Student: The target is the bacterial tRNA (cytidine/uridine-2'-O-)-methyltransferase TrmJ.

Target sequence: MALKDIRVVLVETAHPGNIGATARAMKTMGLTRLVLVRPVDFPSPEASRRASGAEDLLDGALGPTTLREAVGDCRLVIGCSARTRSFRHALLNARQGAQQLIAEARGGDSVALVFGPERSGLSNADLDLCTHQVQIPTQPNFSSLNLGAAVQILSYEIYLASLAADEEKEGVPSSGTRPALQIEMDHFYAHLEWVLEQRGFLEGELREVTLTKLRRVFTRARPHSGELKLLHSILKLIVPGDPR

Starting minibinder: MDEFERLFFRFFRALADGDHEEARRLMRELRRMLKEEYKEFQEFRKEHGEDATWDDYLEDEARRAR

Predicted structure:
């Protein structure tokens, strides 16, 4: 069942009422896995009151203290952002994002949909952990969207995508190669950065520009574990040893 | 796939093959492209404000890459 493999992750949510609203929105649409990374005020009676009938999703929702740990076992990580900027080739609307989540979840591994703090949204560091970005389109003259409402919109589109997928009865890829886990990607990026540093490729003020471009290259390629093993071997050939 | 990406994969392959001359040549070209792109980003900030981010610039570049 694809819905149970979809993890909703809230990063540094400031208001416990939004946590409760998120739980309720998820439950109405069949999503059951809520993970809270460094919530400001949780557990909280207000979260429980706002969850109203979905309090079971709050039990055990407090997750690890880093987003990296919360999504490290996920093959797909989609960040929901209110910002107008996008990843070059990974920006999705709510429907497209929901369809992607369902398609990947049918492969049997966990996938994640990530929301940032109410005011600031996901940081650049958080977005670096995401493979795709979802932006909910809104009317341009009034574009404020509450976190709980954003979760409801995405949860609804995910539910619709799940119904469509069940009706199609499409076969699961029988022997396809899956993308690597997020933690495996993180290990690769650390190794790559270290090798490039040893070879003098990462210079001063160009460092962030270079790393951002390279992360986008490999994130778009979506390598699977075997391909990462090969890339690690190539990196070791270039500079023997491992980063710390 | 843009020109930077094509050259980077060629550079990466040259390093793996031990082709040091090709790797040096490609490294010089890649560094030149990165320096030029950084200068374009700084001009972009002058026109769009100091709060314009690298991601804002890359989005604009992506539109023009067609």
């Amino acid at each position: 069942m694809a819905l149970k493999d979809i993890r909703v992750v809230l990063v540094e949510t400031a208001h416990p009422g939004n946590i409760g609203a998120t739980a309720r929105a998820m439950k109405t649409m069949g999503l059951t896995r809520l993970v809270l990374v460094r919530p400001v005020d949780f557990p909280s009676p207000e979260a429980s009151r706002r969850a109203s009938g979905a309090e079971d999703l709050l039990d055990g929702a407090l997750g690890p203290t880093t987003l990296r740990e919360a999504v490290g076992d996920c093959r797909l990580v989609i960040g929901c952002s209110a910002r107008t900027r996008s990843f070059r080739h990974a920006l999705l609307n709510a429907r497209q994002g929901a369809q992607q989540l369902i398609a990947e979840a049918r492969g049997g591994d966990s996938v994640a949909l990530v929301f940032g703090p109410e005011r600031s949204g996901l940081s650049n560091a958080d977005l670096d952990l995401c493979t795709h970005q979802v932006q909910i389109p809104t009317q341009p003259n009034f574009s404020s969207l509450n976190l709980g409402a954003a979760v409801q919109i995405l949860s609804y589109e995910i539910y619709l995508a799940s119904l469509a997928a069940d009706e199609e009865k499409e076969g699961v890829p029988s022997s396809g190669t899956r993308p690597a886990l997020q933690i495996e990607m993180d290990h690769f990026y650390a190794h790559l950065e270290w090798v490039l540093e040893q070879r003098g490729f990462l210079e001063g003020e160009l460092r962030e520009v270079t790393l951002t471009k390279l992360r986008r290259v490999f994130t778009r390629a979506r390598p699977h574990s075997g391909e990462l093993k090969l890339l690690h071997s190539i990196l070791k050939l270039i500079v023997p040893g491992d980063p710390r | 796939m843009d020109e930077f990406e094509r050259l980077f994969f060629r550079f990466f392959r040259a390093l793996a093959d031990g082709d040091h001359e090709e790797a040096r040549r490609l490294m010089r070209e890649l560094r030149r492209m990165l320096k030029e792109e950084y200068k374009e980003f700084q001009e972009f900030r002058k026109e769009h404000g100091e709060d314009a981010t690298w991601d804002d610039y890359l989005e604009d570049e992506a539109r023009r890459a067609r």

Tutor: Every structure and binding outcome here is a prediction from a modelled interface, not a measurement.

Student: What happens when the binder takes Glu5 to Lys and Glu59 to Arg?

Tutor: Predicted affinity is lower. Originally, Glu5 in helix 1 rests against target Val217 and forms a salt bridge with Arg220, while Glu59 in helix 3 grazes target Ser86. The mutant cannot be placed reliably. Added positive charge may suit this arginine-rich surface poorly, but neither mutation can be blamed alone.

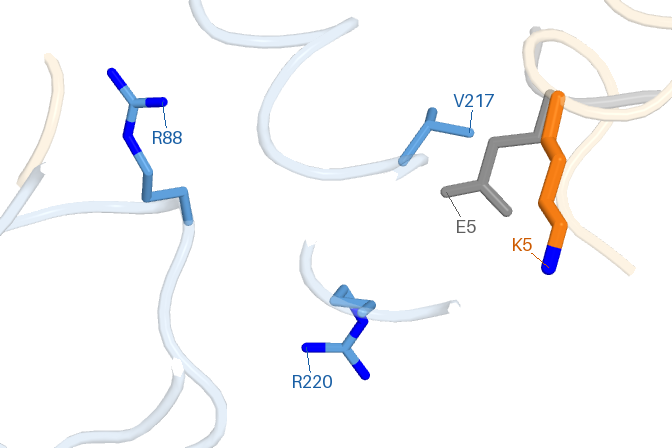
Binder Glu5 to Lys is shown near target Arg88, Val217 and Arg220, with the old side chain gray, the new one orange and target residues blue. The close-ups each come from a single predicted structure, whose polar contacts are dashed; the description keeps to bonds found in a majority of the models.

Student: And Glu59 to Asp alone, from the starting design?

Tutor: The modelled interaction gets much stronger, making this the current lead. Where glutamate only brushed target Ser86, aspartate forms a salt bridge with target Arg216, so the shorter side chain seems to position the charge better. Elsewhere, binder Phe8 trades target Phe218 for Leu196, and binder Leu15 and Leu34 pick up target Arg199 and Leu206, respectively.

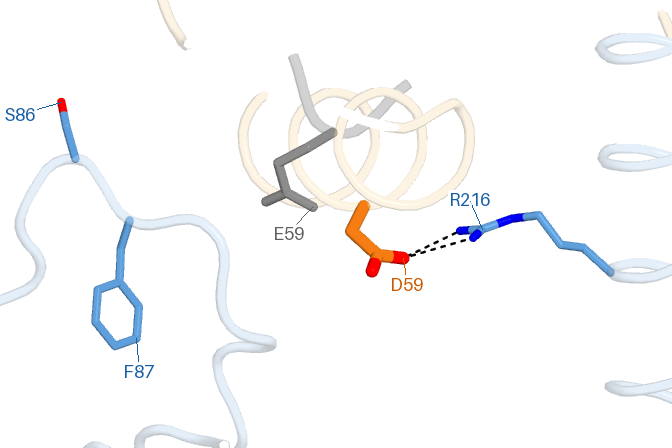
Binder Glu59 to Asp is shown with target Ser86, Phe87 and Arg216.

Student: What does Ala16 to Asp do to that lead?

Tutor: It is predicted to diminish binding greatly. The helix 1 alanine sits against target Ile238, whereas aspartate only skims target Ile234, and binder Leu15 loses target Arg199. A charge is probably unwelcome beside these hydrophobic side chains.

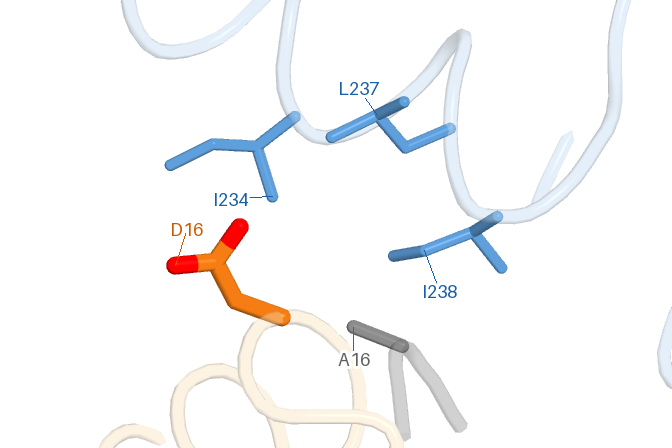
Binder Ala16 to Asp appears beside target Ile234, Leu237 and Ile238.

Student: How about Met27 to Ser with Glu37 to Asp, both in helix 2?

Tutor: This mutant ranks better and becomes the current lead. Serine keeps only a trace of methionine's contact with target Phe201, and aspartate preserves the salt bridge to target Lys213. Binder Arg31 stops packing against target Glu203, but now meets Phe201 and hydrogen bonds to the Gly200 backbone. The smaller serine may let Arg31 settle, though the mutations share the credit.

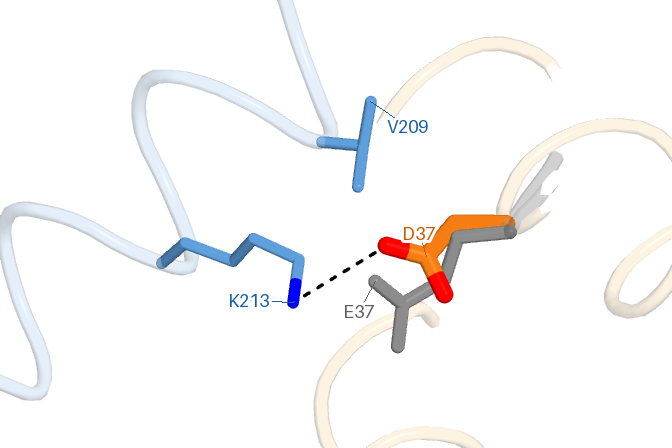
Binder Glu37 to Asp is drawn with target Val209 and Lys213.

Student: What comes of Leu15 to Tyr, Leu34 to Ile, Asp37 to Asn and Glu61 to Lys together?

Tutor: That is expected to be a far weaker binder. In the lead, Leu15 touches target Ile238, and Leu34 nestles among target Phe201, Leu206, Val209, Thr210 and Lys213. That lysine also pairs with binder Asp37 and lightly meets binder Glu61. Removing negative charge near it could hurt, as could reshaping the leucines, but there is no dependable bound structure to tell us.

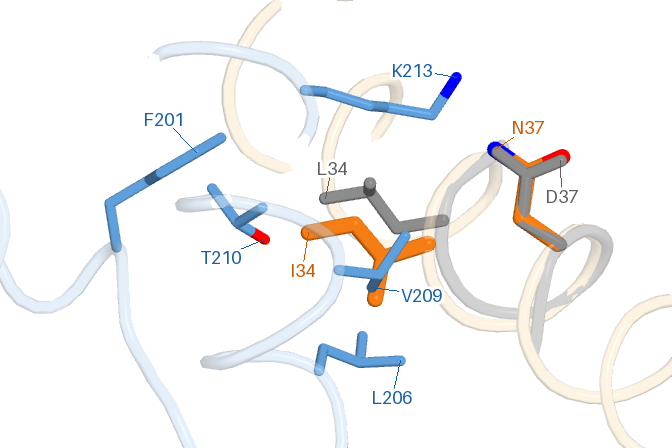
Binder Leu34 to Ile and Asp37 to Asn are overlaid on the earlier pose, near target Phe201, Leu206, Val209, Thr210 and Lys213.

Student: And Leu58 to Thr, in helix 3?

Tutor: Predicted affinity is much lower. Leucine lies across target Thr212, Lys213 and Arg216, while threonine hardly reaches Arg216. Binder Asp55 also loses its salt bridge to that arginine, and binder Phe8 and Leu34 lose some packing. Lysine and arginine have long hydrocarbon stems, which leucine probably covers better than a short polar residue can.

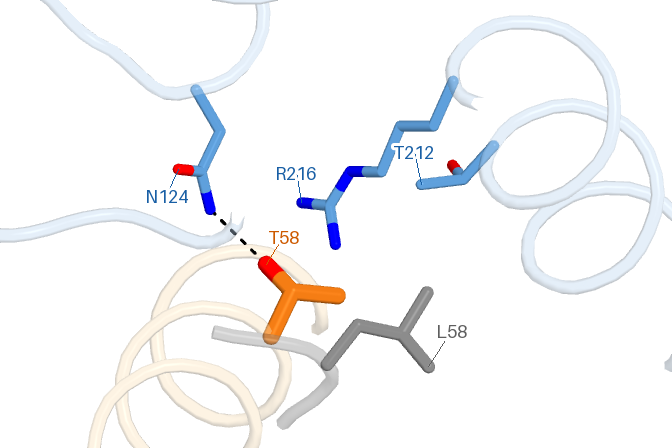
Binder Leu58 to Thr is shown with target Asn124, Thr212 and Arg216, the old binder overlaid on the new pose.

Student: What about Asp55 to Ala?

Tutor: It ranks worse. A backbone hydrogen bond to target Arg216 replaces the salt bridge, which suggests that the negative charge itself is useful here.

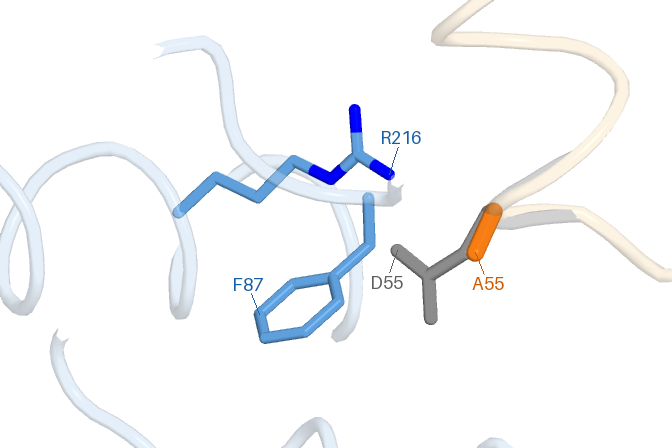
Binder Asp55 to Ala appears near target Phe87 and Arg216, with the old binder superimposed on the new pose.

Student: How does Leu15 to Glu fare?

Tutor: Predicted affinity is about the same, so the lead keeps leucine. Glutamate retains the contact with target Ile238 and adds a salt bridge to target Arg199. The cost of partly removing its charge from water may cancel that gain.

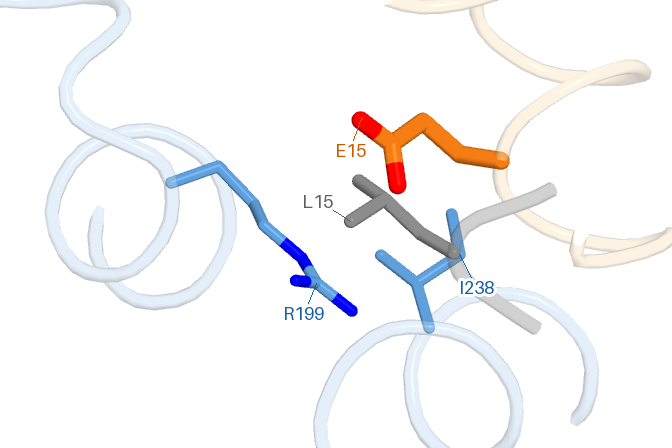
Binder Leu15 to Glu is drawn with target Arg199 and Ile238.

Student: And Lys35 to Arg with Gln42 to Lys, in helix 2?

Tutor: The modelled interaction is essentially unchanged, and neither mutation is kept. Arginine leans on target Leu206 just as lysine does, and binder position 42 has no lasting contact with either side chain.

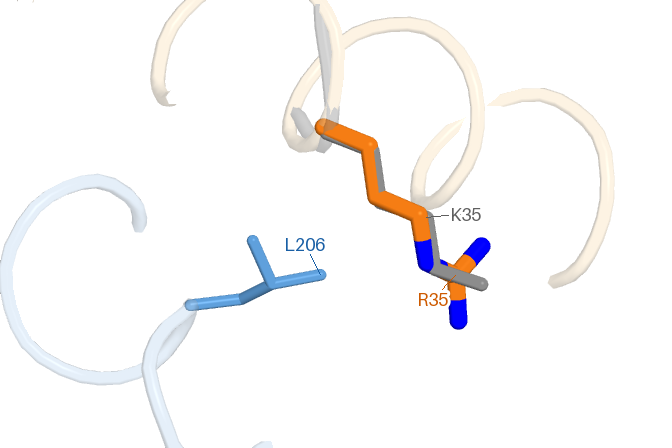
Binder Lys35 to Arg is shown beside target Leu206.

Student: What does Leu58 to Asn give?

Tutor: A much weaker binder is expected. Leucine's packing against target Thr212, Lys213 and Arg216 shrinks to a glancing contact with Arg216. Binder Asp59 loses its salt bridge there, and binder Arg31 comes off target Phe201. As with threonine, a small polar residue seems unable to support this patch.

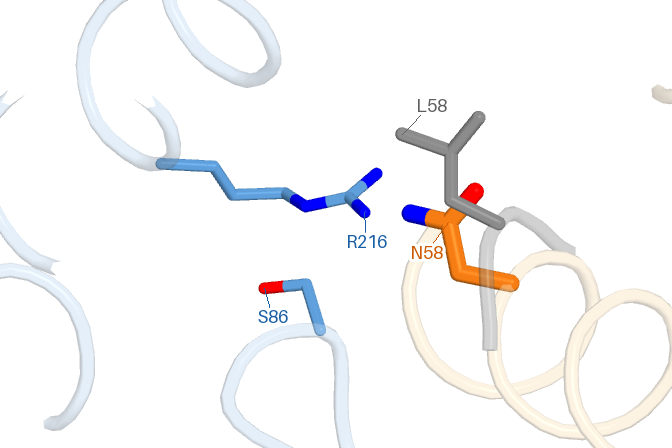
Binder Leu58 to Asn appears with target Ser86 and Arg216, the old binder aligned to the new pose.

Student: How about Phe9 to Ile, in helix 1?

Tutor: It ranks far worse. The ring presses against target Val217 and Phe218, whereas isoleucine holds no steady contact. A new hydrogen bond from binder Thr53 to target Asn124 apparently cannot compensate. Hydrophobicity alone seems insufficient without the ring's reach and shape.

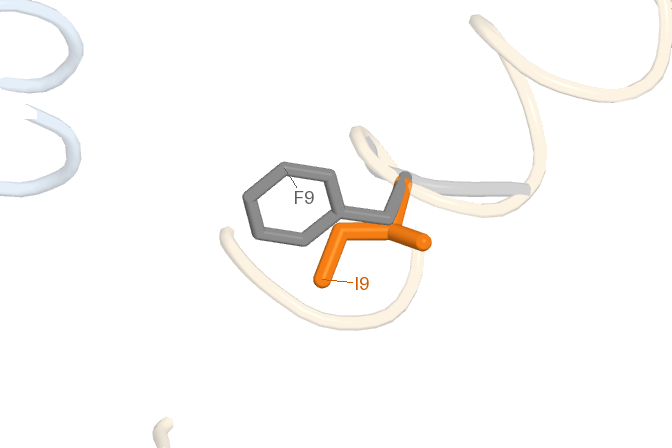
Binder Phe9 to Ile is shown with the old binder overlaid on the new pose and no target residue near enough to draw.

Student: What if Glu5 to Lys, Phe11 to Met, Arg31 to Gln and Leu58 to Met are combined?

Tutor: The modelled interaction gets much weaker. Lys5 keeps target Val217 but lacks the salt bridge to Arg220. Gln31 makes only faint contacts where arginine engaged target Gly200, Phe201 and Glu203. Met11 still touches target Phe201, and Met58 retains leucine's partners while adding target Val209. The lost polar interactions are plausible causes, but the mutations cannot be separated.

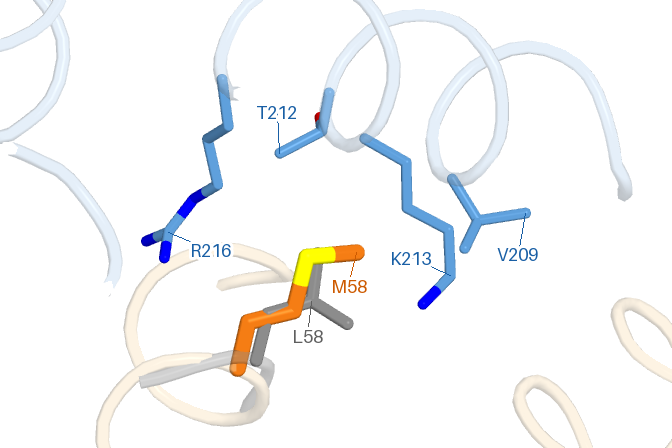
Binder Leu58 to Met is drawn with target Val209, Thr212, Lys213 and Arg216, the old binder superimposed on the new pose.

Student: And Trp54 to Met, in helix 3?

Tutor: It ranks about level with the lead and is not carried forward. Methionine covers target Glu208, Val209 and Thr212 as tryptophan does, so the large ring appears dispensable.

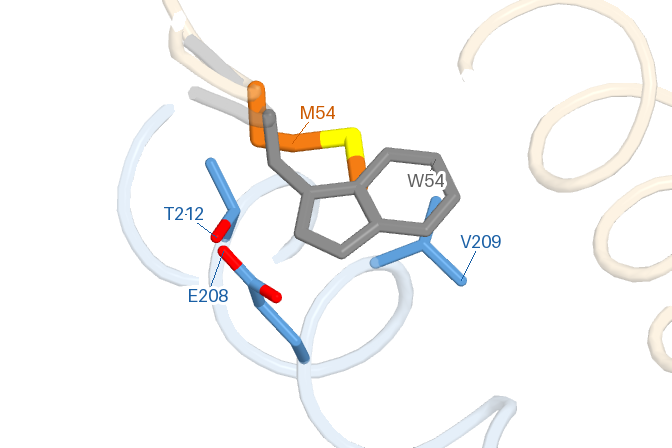
Binder Trp54 to Met appears beside target Glu208, Val209 and Thr212.

Student: What does Arg31 to Leu do?

Tutor: This mutation is predicted to diminish binding. Leucine stays against target Phe201 but gives up the hydrogen bond to the Gly200 backbone and the salt bridge to Glu203. This target loop seems to favor a partner that can hydrogen bond as well as pack.

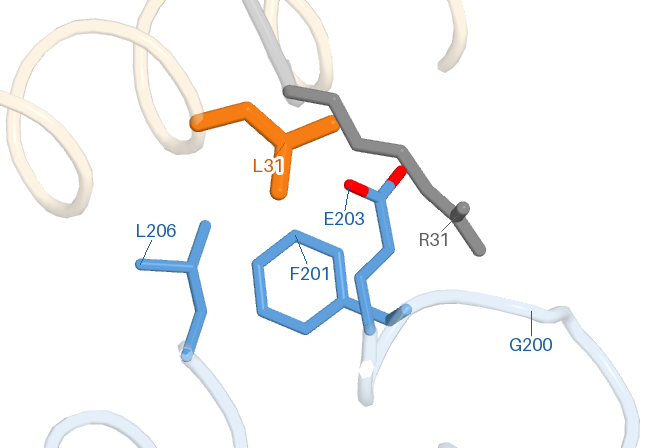
Binder Arg31 to Leu is shown with target Gly200, Phe201, Glu203 and Leu206.

Student: What about Glu5 to Ala, Arg31 to His, Thr53 to Ser and Trp54 to Phe?

Tutor: Predicted affinity is higher, and this mutant becomes the current lead. Ala5 still touches target Val217, while binder Asp2 takes over the salt bridge to target Arg220. His31 lacks arginine's salt bridge but lies against target Phe201 and Glu203, hydrogen bonding to the backbone of Phe201 instead of Gly200. Phe54 keeps target Val209 and Thr212 and trades Glu208 for Lys213. Binder loop position 53 still has no steady contact, and binder Leu34 loses some packing. No single mutation can claim the gain.

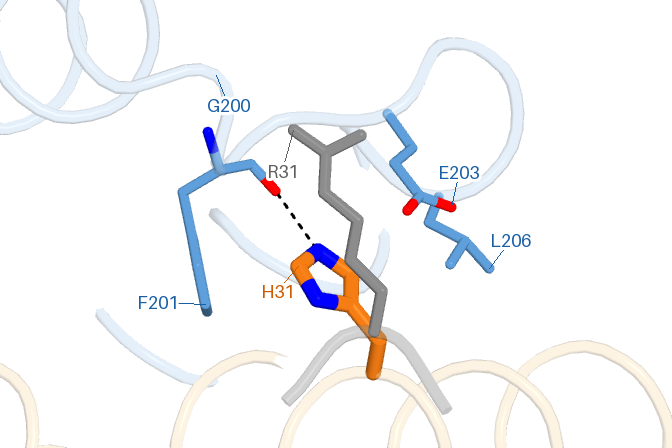
Binder Arg31 to His is drawn with target Gly200, Phe201, Glu203 and Leu206.

Student: How do Asp2 to Glu, Phe9 to Ile, Leu15 to Pro and Leu34 to Tyr fare together?

Tutor: The mutant ranks far worse. In the lead, these positions meet target Arg220, the Val217 and Phe218 pair, Ile238 and Thr210, respectively, but the new placement is too uncertain to read. Phe9 to Ile is already unfavorable alone, proline may disrupt helix 1, and tyrosine may crowd the interface.

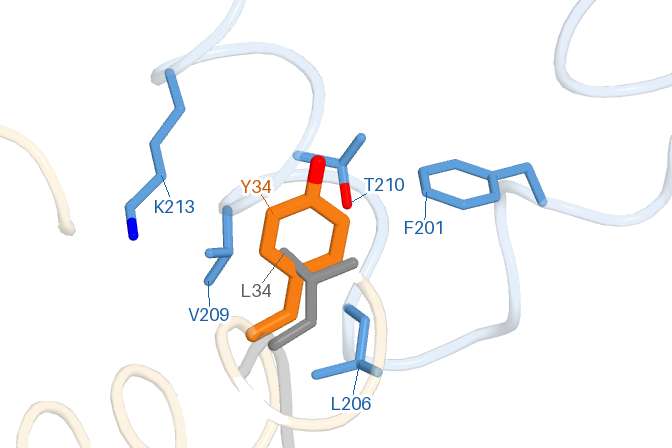
Binder Leu34 to Tyr appears among target Phe201, Leu206, Val209, Thr210 and Lys213.

Student: And Phe4 to Met, Phe8 to Leu, Leu34 to Met and Leu58 to Ser?

Tutor: Predicted affinity is far lower. In the lead, Phe4 contacts target Lys213 and Leu214, Phe8 target Leu196 and Leu214, Leu34 target Thr210, and Leu58 target Arg216. No trustworthy complex emerges for the mutant, so the cause stays open, although serine echoes the other unfavorable small polar residues at position 58.

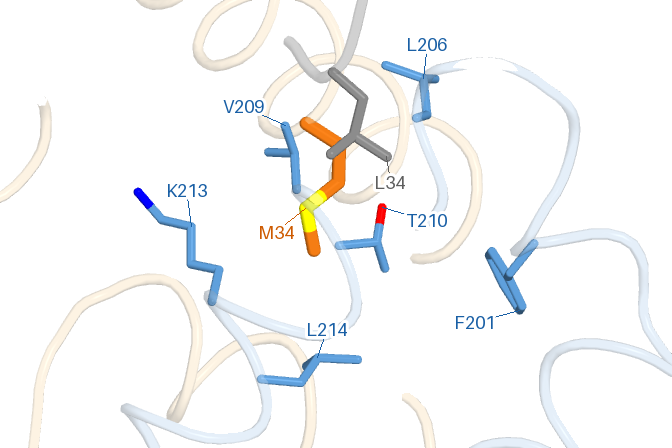
Binder Leu34 to Met is shown near target Phe201, Leu206, Val209, Thr210, Lys213 and Leu214.

Student: Which design ranks best overall?

Tutor: The current lead, which ranks far better than the start and has a confidently predicted interface. It carries Glu5 to Ala, Met27 to Ser, Arg31 to His, Glu37 to Asp, Thr53 to Ser, Trp54 to Phe and Glu59 to Asp.

Its sequence: MDEFARLFFRFFRALADGDHEEARRLSRELHRMLKEDYKEFQEFRKEHGEDASFDDYLDDEARRAR

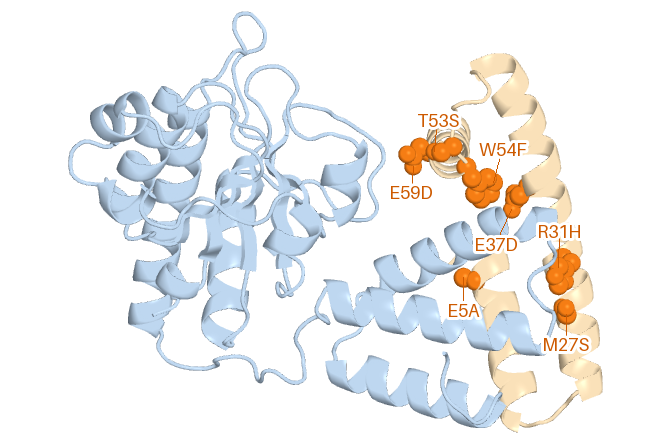
The whole final complex shows the target in pale blue and the binder in pale orange, with side chains that differ from the start as orange spheres.

Student: So what does this target want from a binder?

Tutor: The predictions favor a hydrophobic face bordered by acidic residues. Binder Phe4, Phe8, Phe9 and Phe12 cover the target's helical surface around Leu214, Val217, Phe218 and Ile234, with the clearest evidence for a ring at position 9. Around target Phe201, binder Phe11 and Leu30 supply packing, and position 31 seems best filled by a residue that also hydrogen bonds to the loop backbone, such as histidine or arginine.

At target Arg216, the predictions favor aspartates at binder positions 55 and 59, with leucine at 58. Binder Asp37 and Asp2 pair with target Lys213 and Arg220. There is some freedom at binder position 54, which accepts several sizeable hydrophobic residues, and at 15, which tolerates glutamate. The changes to avoid in the binder are small polar residues at 58, aspartate at 16, isoleucine at 9, leucine at 31 and alanine at 55. Positive charge at 5 or 59 also looks unfavorable, though that evidence comes only from combined mutations.